The target is thiamine phosphate synthase from Nitrosomonas.

Target sequence: MRNRKKILAVPGVEPVKQAGIGGLYAITPDIADTGRLCNAVHQVLAGGAHLLQYRNKSAGKHLRLAQATALQRLCKQFQVPLIINDHLDLAMEIDAEGLHVGGGDISPQIARCHFGQDKIIGVSCYNQLDRAIEAENAGADYAAFGAFYPSMTKAVTYQASIDLLVTARKQLSIPVVAIGGINLDNVGTLVAHGCHAVAVSNALFDAKNIRKTSQEFTRLFNQS

Starting minibinder: GNEKILELLKEIRKLLEKAKKTGDEEDIIEIFNLFVDVFDEYDKQEVSKEVIKQIVEATLDFMENFGDYMERYFPEESKEFRKDAFKIYKAYKA

Predicted starting complex, target first:
């Protein structure tokens, strides 16, 4: 039985501000072994990733909790926000730094109410600018567009164009994140056209040298 | 039934309308404390879907209008409130 406390006095102290969105946004692939996942994520973080999303579509609830908890500890060591994919209950349970939601998921406004005002909430907008405008109006902290390139992570029938990226940068006030099929050969074009962050999964986690690959992605954002 | 919850919600809605107009911090805190009573009662009994809907609507209204204040000044209390509210929200959506 929960033992809830009432508030007896008016406060006198204000809270701390949240950090911005940019750079390498690493997204975990489905890795069942938590030790292997943590080792790979450690290398990604040591290479300079700015954000980490925990995503595991094949995992059950117990494994997701164990893995997210372990990754949060790593992310705190590197002062990198941990973003939970889809599962608001998991994000609330571990008090994660952020949540990423897609179409058909809880609205950003409802997620904000339950998750918190200082949390990062990101929205998958696919290739549709109007979805991003709606997400911004609903209180999202970033809009993600994709897929820019073919990917083994997600079979998709929609493609985001560089023109969409340019238009979104002009019309949105929130950061723009590029997703889908991004690797070291194609990322330069996205950065040159003004995305604030690139979301990368297999090109990073399947690399022979994960730390070095993370550094290579990160340097692209340090050049301007 | 759920008569105690409904009585608490009636007082909460009255105070919500007052606090939205005045911004009186003592009223905001009293609303929070009444919700503690609502959550305690919710845990003690089976609650009809119609009453669950009313709890959800009231918690969303409070969080939309005063969530920032609660998080700034009472971060731990706000966190527990939001967990309780989300549990009930999920029950409504199930």
């Amino acid at each position: 039985m929960r033992n809830r406390k009432k508030i007896l006095a008016v406060p006198g102290v204000e809270p701390v501000k949240q950090a911005g969105i940019g750079g390498l946004y690493a997204i975990t692939p489905d890795i069942a072994d938590t030790g292997r996942l943590c080792n790979a994520v450690h290398q990604v973080l040591a290479g300079g990733a700015h954000l980490l999303q925990y995503r595991n579509k094949s995992a059950g609830k117990h494994l997701r909790l164990a893995q997210a908890t372990a990754l949060q500890r790593l992310c705190k060591q590197f002062q990198v926000p941990l973003i939970i994919n889809d599962h608001l209950d998991l994000a609330m349970e571990i008090d994660a730094e952020g949540l990423h939601v897609g179409g058909g998921d809880i609205s950003p406004q409802i997620a904000r109410c339950h998750f918190g005002q200082d949390k990062i909430i990101g929205v998958s907008c696919y290739n549709q600018l109007d979805r991003a405008i709606e997400a911004e109006n609903a209180g999202a902290d970033y809009a993600a567009f994709g897929a820019f390139y073919p990917s083994m992570t997600k079979a998709v029938t929609y493609q985001a164009s560089i023109d969409l990226l340019v238009t979104a940068r002009k019309q949105l006030s929130i950061p723009v994140v590029a997703i889908g099929g991004i690797n070291l050969d194609n990322v330069g074009t996205l950065v040159a056209h003004g995305c604030h962050a690139v979301a990368v999964s297999n090109a990073l986690f399947d690399a022979k040298n994960i730390r070095k690959t993370s550094q290579e992605f990160t340097r692209l954002f340090n050049q301007s | 039934g759920n008569e105690k919850i409904l009585e608490l919600l009636k007082e909460i809605r009255k105070l919500l309308e007052k606090a939205k107009k005045t911004g009186d911090e003592e009223d905001i805190i009293e609303i929070f404390n009444l919700f503690v009573d609502v959550f305690d009662e919710y845990d003690k009994q089976e609650v009809s879907k119609e009453v669950i809907k009313q709890i959800v609507e009231a918690t969303l209204d409070f969080m939309e209008n005063f969530g920032d204040y609660m998080e700034r000044y009472f971060p731990e209390e706000s966190k527990e409130f939001r967990k309780d509210a989300f549990k009930i929200y999920k029950a409504y959506k199930a």

All structures and binding effects here are model predictions, and experiments might show something different.

V36L is predicted to make no real difference to binding. Val36, on the binder's second helix, rests against target Arg4 and Lys6, and the longer leucine reaches the same partners. The salt bridges from binder Glu80 and Asp84 to target Arg2 disappear at no apparent cost. The starting design remains the parent, the sequence on which the next mutant is built.

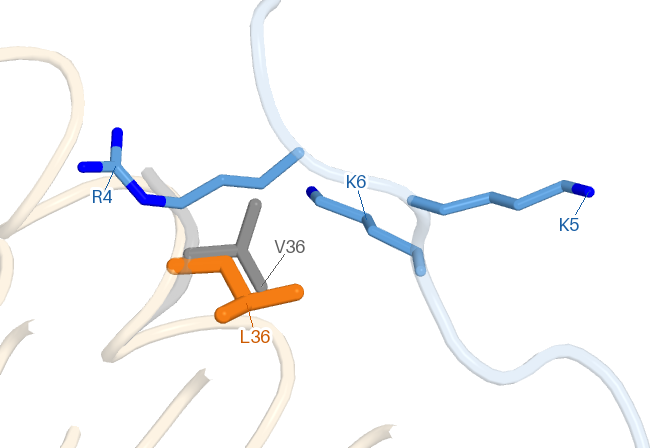
V36L is shown with the old side chain in gray, the new one in orange, and target Arg4, Lys5 and Lys6 in blue. In every panel, a dashed line is a polar contact in that particular model; the text follows the consensus of the predictions, so the two can differ.

For the D43A mutant, predicted binding is on par with that of the parent. Asp43, also on binder helix 2, forms a salt bridge with target Arg4, which alanine cannot make. The bridge may be dispensable because binder Asp40 and Asp84 pair with the same arginine. The parent is kept.

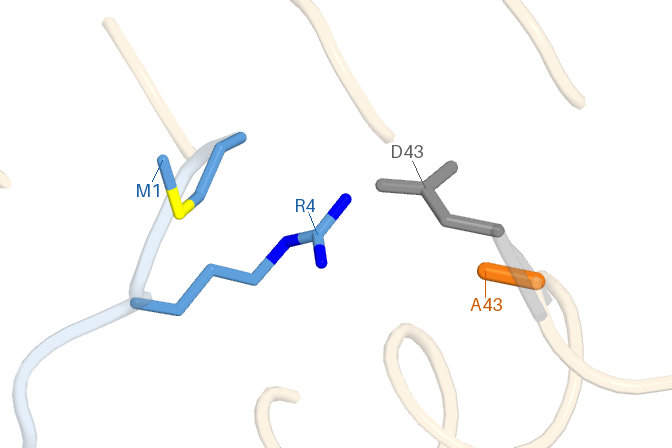
D43A is shown with target Met1 and Arg4.

If F86V is made, the parent is expected to be the better binder by far. Phe86, on binder helix 4, nestles among target Leu88, Asp89, Met92 and His114. With valine, the binder can no longer be placed reliably on the target. A short, branched side chain presumably cannot fill the space the ring occupies, and Phe86 stays.

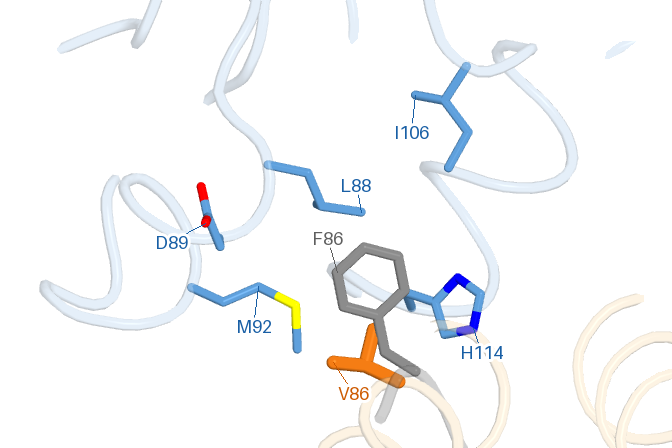
F86V is shown with target Leu88, Asp89, Met92, Ile106 and His114.

N33D and F74Y together are predicted to improve binding. On binder helix 2, Asp33 keeps the asparagine's contact with target Lys6 and its hydrogen bond to the backbone of target Ile7. In the loop before binder helix 4, Tyr74 retains target Ile7 but gives up Val10 and Pro11. A negative charge may suit the target's basic N-terminal segment, but neither substitution is tested alone. The double mutant becomes the parent.

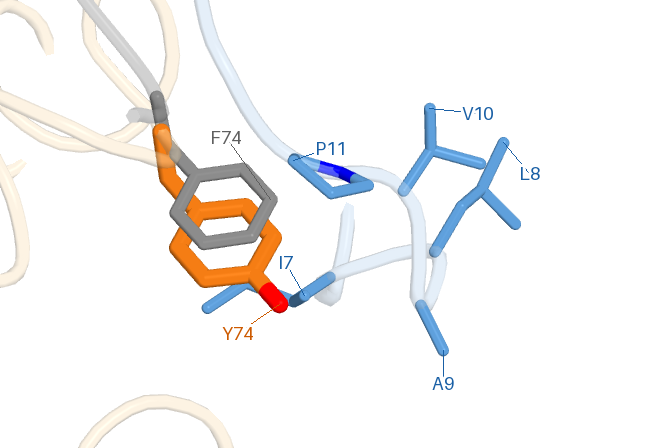
F74Y is shown with the target stretch from Ile7 to Pro11.

The D37E mutant has computed binding level with that of the parent. Asp37, on binder helix 2, pairs with target Lys6, whereas glutamate has the same charge but finds no lasting partner. This salt bridge, too, seems to contribute little. The substitution is not carried forward.

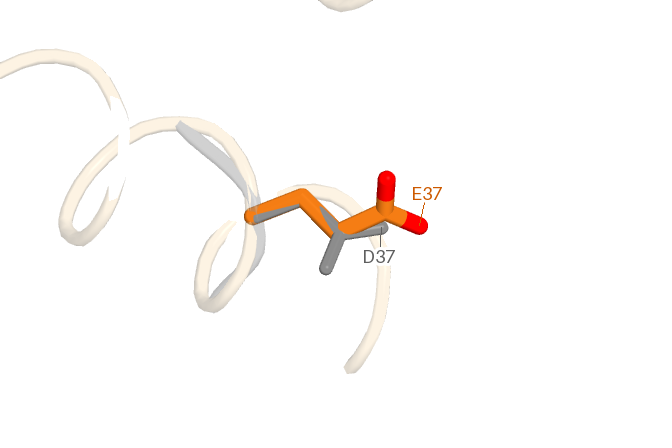
D37E is shown with the parent laid onto the new pose and no target residue near enough to draw.

With F86W in place, the mutant is expected to match the parent. Tryptophan keeps the packing against target Leu88, Met92 and His114, reaches Ile106, and hydrogen bonds to Asp89. Set beside the valine result, this suggests that the site needs a large ring and accepts either of these two. The new contacts bring no net gain, so phenylalanine is retained.

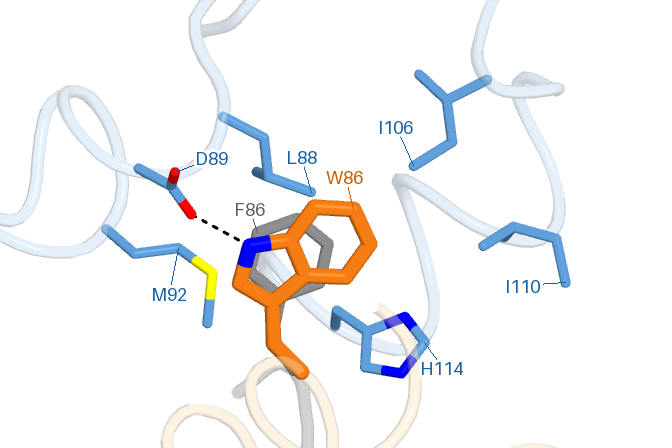
F86W is shown with target Leu88, Asp89, Met92, Ile106, Ile110 and His114.

Y89L is predicted to impair binding. Tyr89, about a turn beyond Phe86 on binder helix 4, lies against target Ile110 and His114, while leucine only grazes these residues and Ile106. The binder shifts, and its Ile29 and Tyr74 lose contact with target Ile7. Hydrophobicity alone appears insufficient without the reach and flat face of the ring. The parent keeps Tyr89.

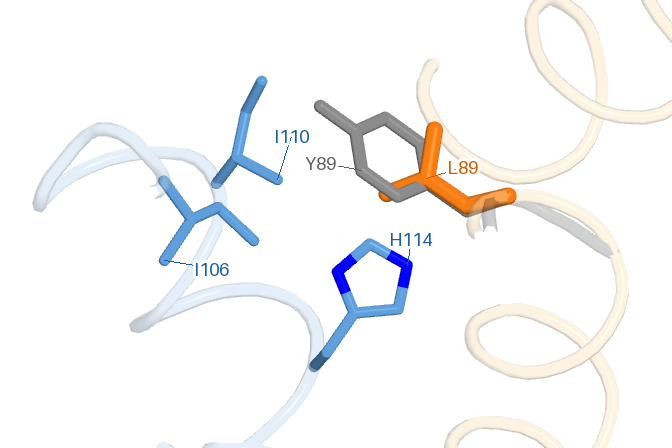
Y89L is shown with target Ile106, Ile110 and His114, the parent laid onto the new pose.

For the mutant combining D43E and E71Y, modelled binding is weaker than that of the parent. Binder Glu43 makes only glancing contact with target Arg4. On binder helix 3, Glu71 fits against target Gly116 and Gln117 and hydrogen bonds to the Gln117 backbone; tyrosine trades all this for packing and a hydrogen bond with target Asp118. Since D43A loses the Arg4 bridge harmlessly, E71Y is the likelier cause, though it is not isolated. Both are discarded.

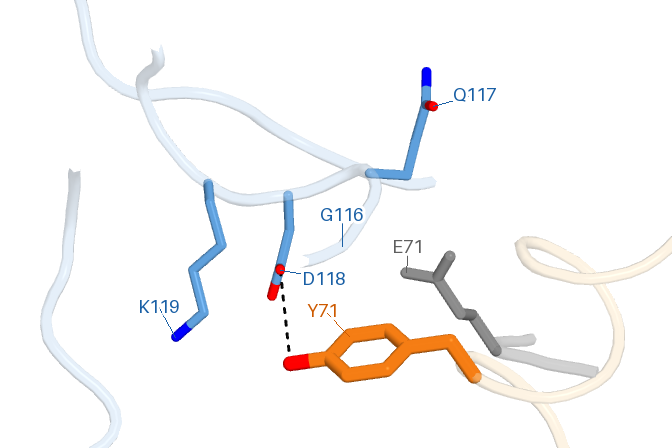
E71Y is shown with target Gly116, Gln117, Asp118 and Lys119.

If Y73I and K87R are introduced, predicted binding stays about the same. In the parent, Tyr73 on helix 3 shares a backbone hydrogen bond with target Gly12, and Lys87 on helix 4 sits near the like charge of target Arg4. Neither replacement holds a steady contact. A lost bond and a relieved repulsion may cancel, or both may be minor. The parent is unchanged.

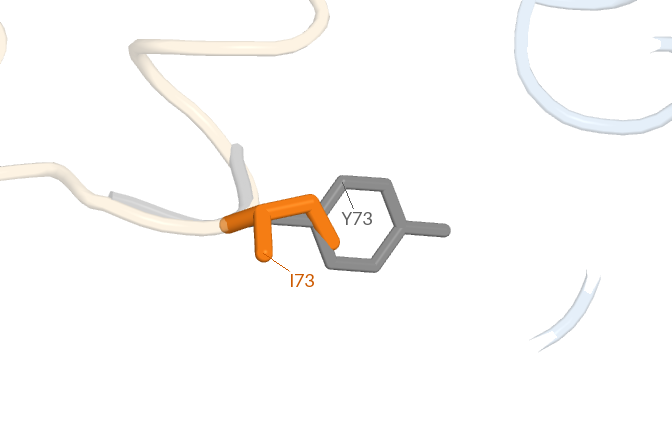
Y73I is shown with the parent laid onto the new pose and no target residue within drawing range.

K87D probably leaves predicted binding where it is. Reversing this binder charge removes the positive group near target Arg4, but the short aspartate forms no salt bridge in return. The repulsion therefore seems unimportant, and Lys87 remains.

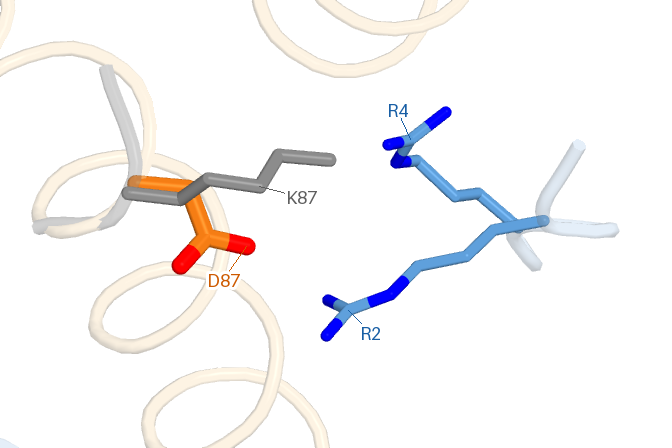
K87D is shown with target Arg2 and Arg4.

The mutant carrying E77R and A85L has far weaker computed binding than the parent. Both sites are on binder helix 4, where Glu77 leans on target Ile7 and Ala85 just brushes target His114. No dependable pose emerges for the mutant. Arginine might be repelled by the target's basic N-terminus, or leucine might crowd the packing around His114, but the effects cannot be separated. Neither is kept.

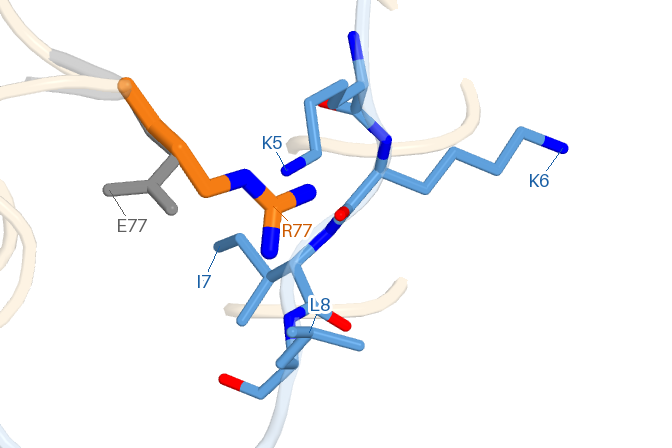
E77R is shown with target Lys5, Lys6, Ile7 and Leu8, the mutant laid onto the parent's pose.

If M63S and R72S are made, both on binder helix 3, the mutant is expected to equal the parent. Met63 touches target Cys113 and His114, while serine keeps only Cys113. Position 72 exchanges a salt bridge with target Glu14 for a backbone hydrogen bond with target Val13. Binder Lys83 and Lys90 also lose their contacts with target Met92 and Asp89, respectively. The contacts do not explain why these losses cost so little. The parent stands.

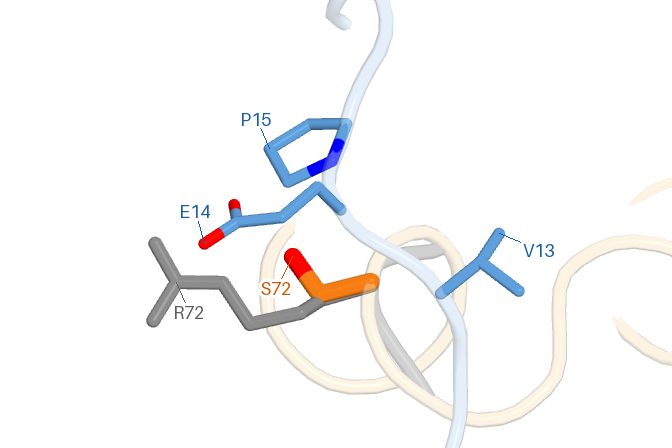
R72S is shown with target Val13, Glu14 and Pro15.

D68K is predicted to strengthen binding. On binder helix 3, aspartate and lysine both lie against target Gln117, and elsewhere binder Tyr89 picks up target Ile106. A positive charge may be more welcome in the vicinity of target Asp118, but no new salt bridge appears, so the cause is uncertain. This mutant becomes the parent.

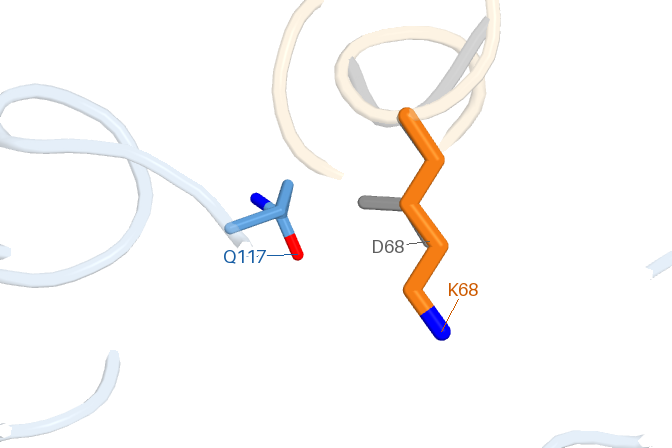
D68K is shown with target Gln117, the parent laid onto the new pose.

For the I29E mutant, modelled binding is stronger than that of the parent. Ile29, on binder helix 2, has no stable target contact by this stage, and glutamate only skims target Met1 and Lys6. The pose changes, however: binder Glu25 forms a salt bridge with target Lys6, binder Phe32 and Asp33 settle against target Met1, and binder Tyr89 releases target Ile106. The benefit may be indirect, with a more acidic helix favoring a new arrangement of the basic N-terminus. I29E is carried forward.

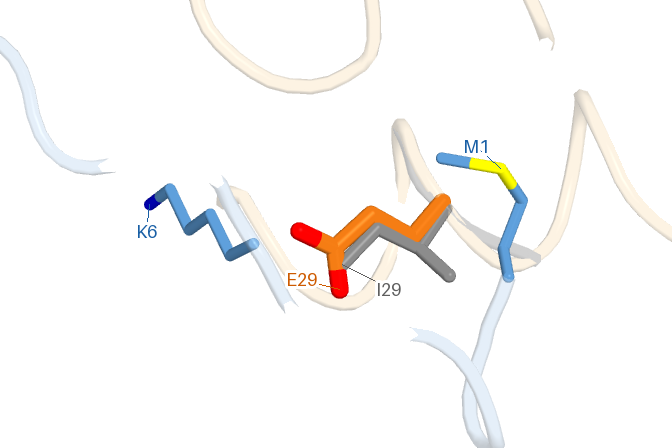
I29E is shown with target Met1 and Lys6, the parent laid onto the new pose.

If F32I and R72F are introduced, the parent is expected to bind much better than the mutant. On binder helix 2, isoleucine loses the contact that Phe32 makes with target Met1. On helix 3, Phe72 reaches target Val10, whereas the parent's arginine has no regular partner. The pose shifts, binder Asp33 and Met70 also leave Met1, and binder Glu25 parts from target Lys6. Disruption of the cluster around Met1 is a plausible cause, although either substitution could be responsible. Both are rejected.

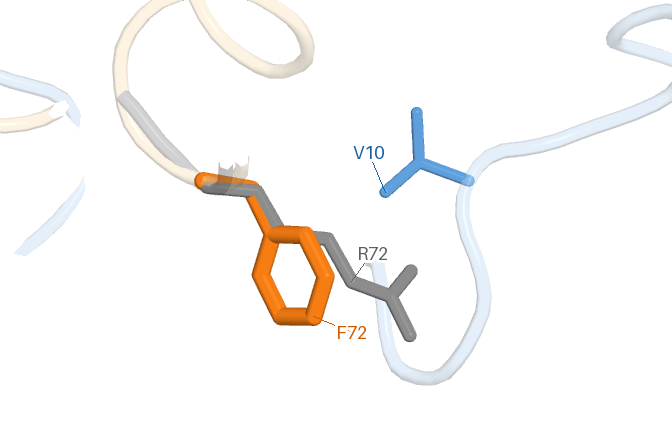
R72F is shown with target Val10, the parent laid onto the new pose.

The best design carries I29E, N33D, D68K and F74Y. Its interface is modelled with confidence, and it is predicted to bind far better than the starting design.

Final sequence: GNEKILELLKEIRKLLEKAKKTGDEEDIEEIFDLFVDVFDEYDKQEVSKEVIKQIVEATLDFMENFGKYMERYYPEESKEFRKDAFKIYKAYKA

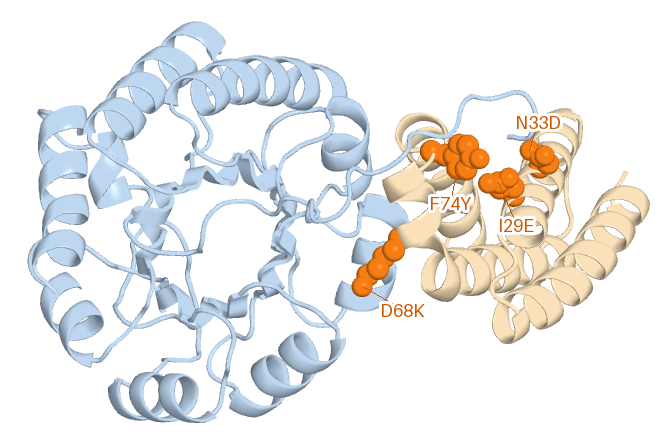
The final complex is shown with the target in pale blue, the binder in pale orange, and side chains that differ from the start as orange spheres.

Against this target, the predictions favor aromatic side chains on binder helix 4. Position 86 takes phenylalanine or tryptophan against target Leu88, Met92 and His114, and position 89 prefers tyrosine against target Ile110 and His114. Beside this patch, binder Arg82 hydrogen bonds to the backbone of target His114 and Phe115, although its importance is untested, and binder Glu71 to that of target Gln117. Lysine is preferred to aspartate at binder position 68.

Facing the target's basic N-terminus, the predictions favor glutamate at binder position 29, and Asp33 with Tyr74 as a pair. In the resulting pose, binder Phe32, Met70 and Tyr74 gather around target Met1, and binder Glu25 pairs with target Lys6. The salt bridges from binder positions 37 and 43, and the charge at 87, seem to matter little. The clearest thing to avoid is a smaller aliphatic residue at 86 or 89. The predictions also disfavor D43E with E71Y and, more strongly, E77R with A85L and F32I with R72F.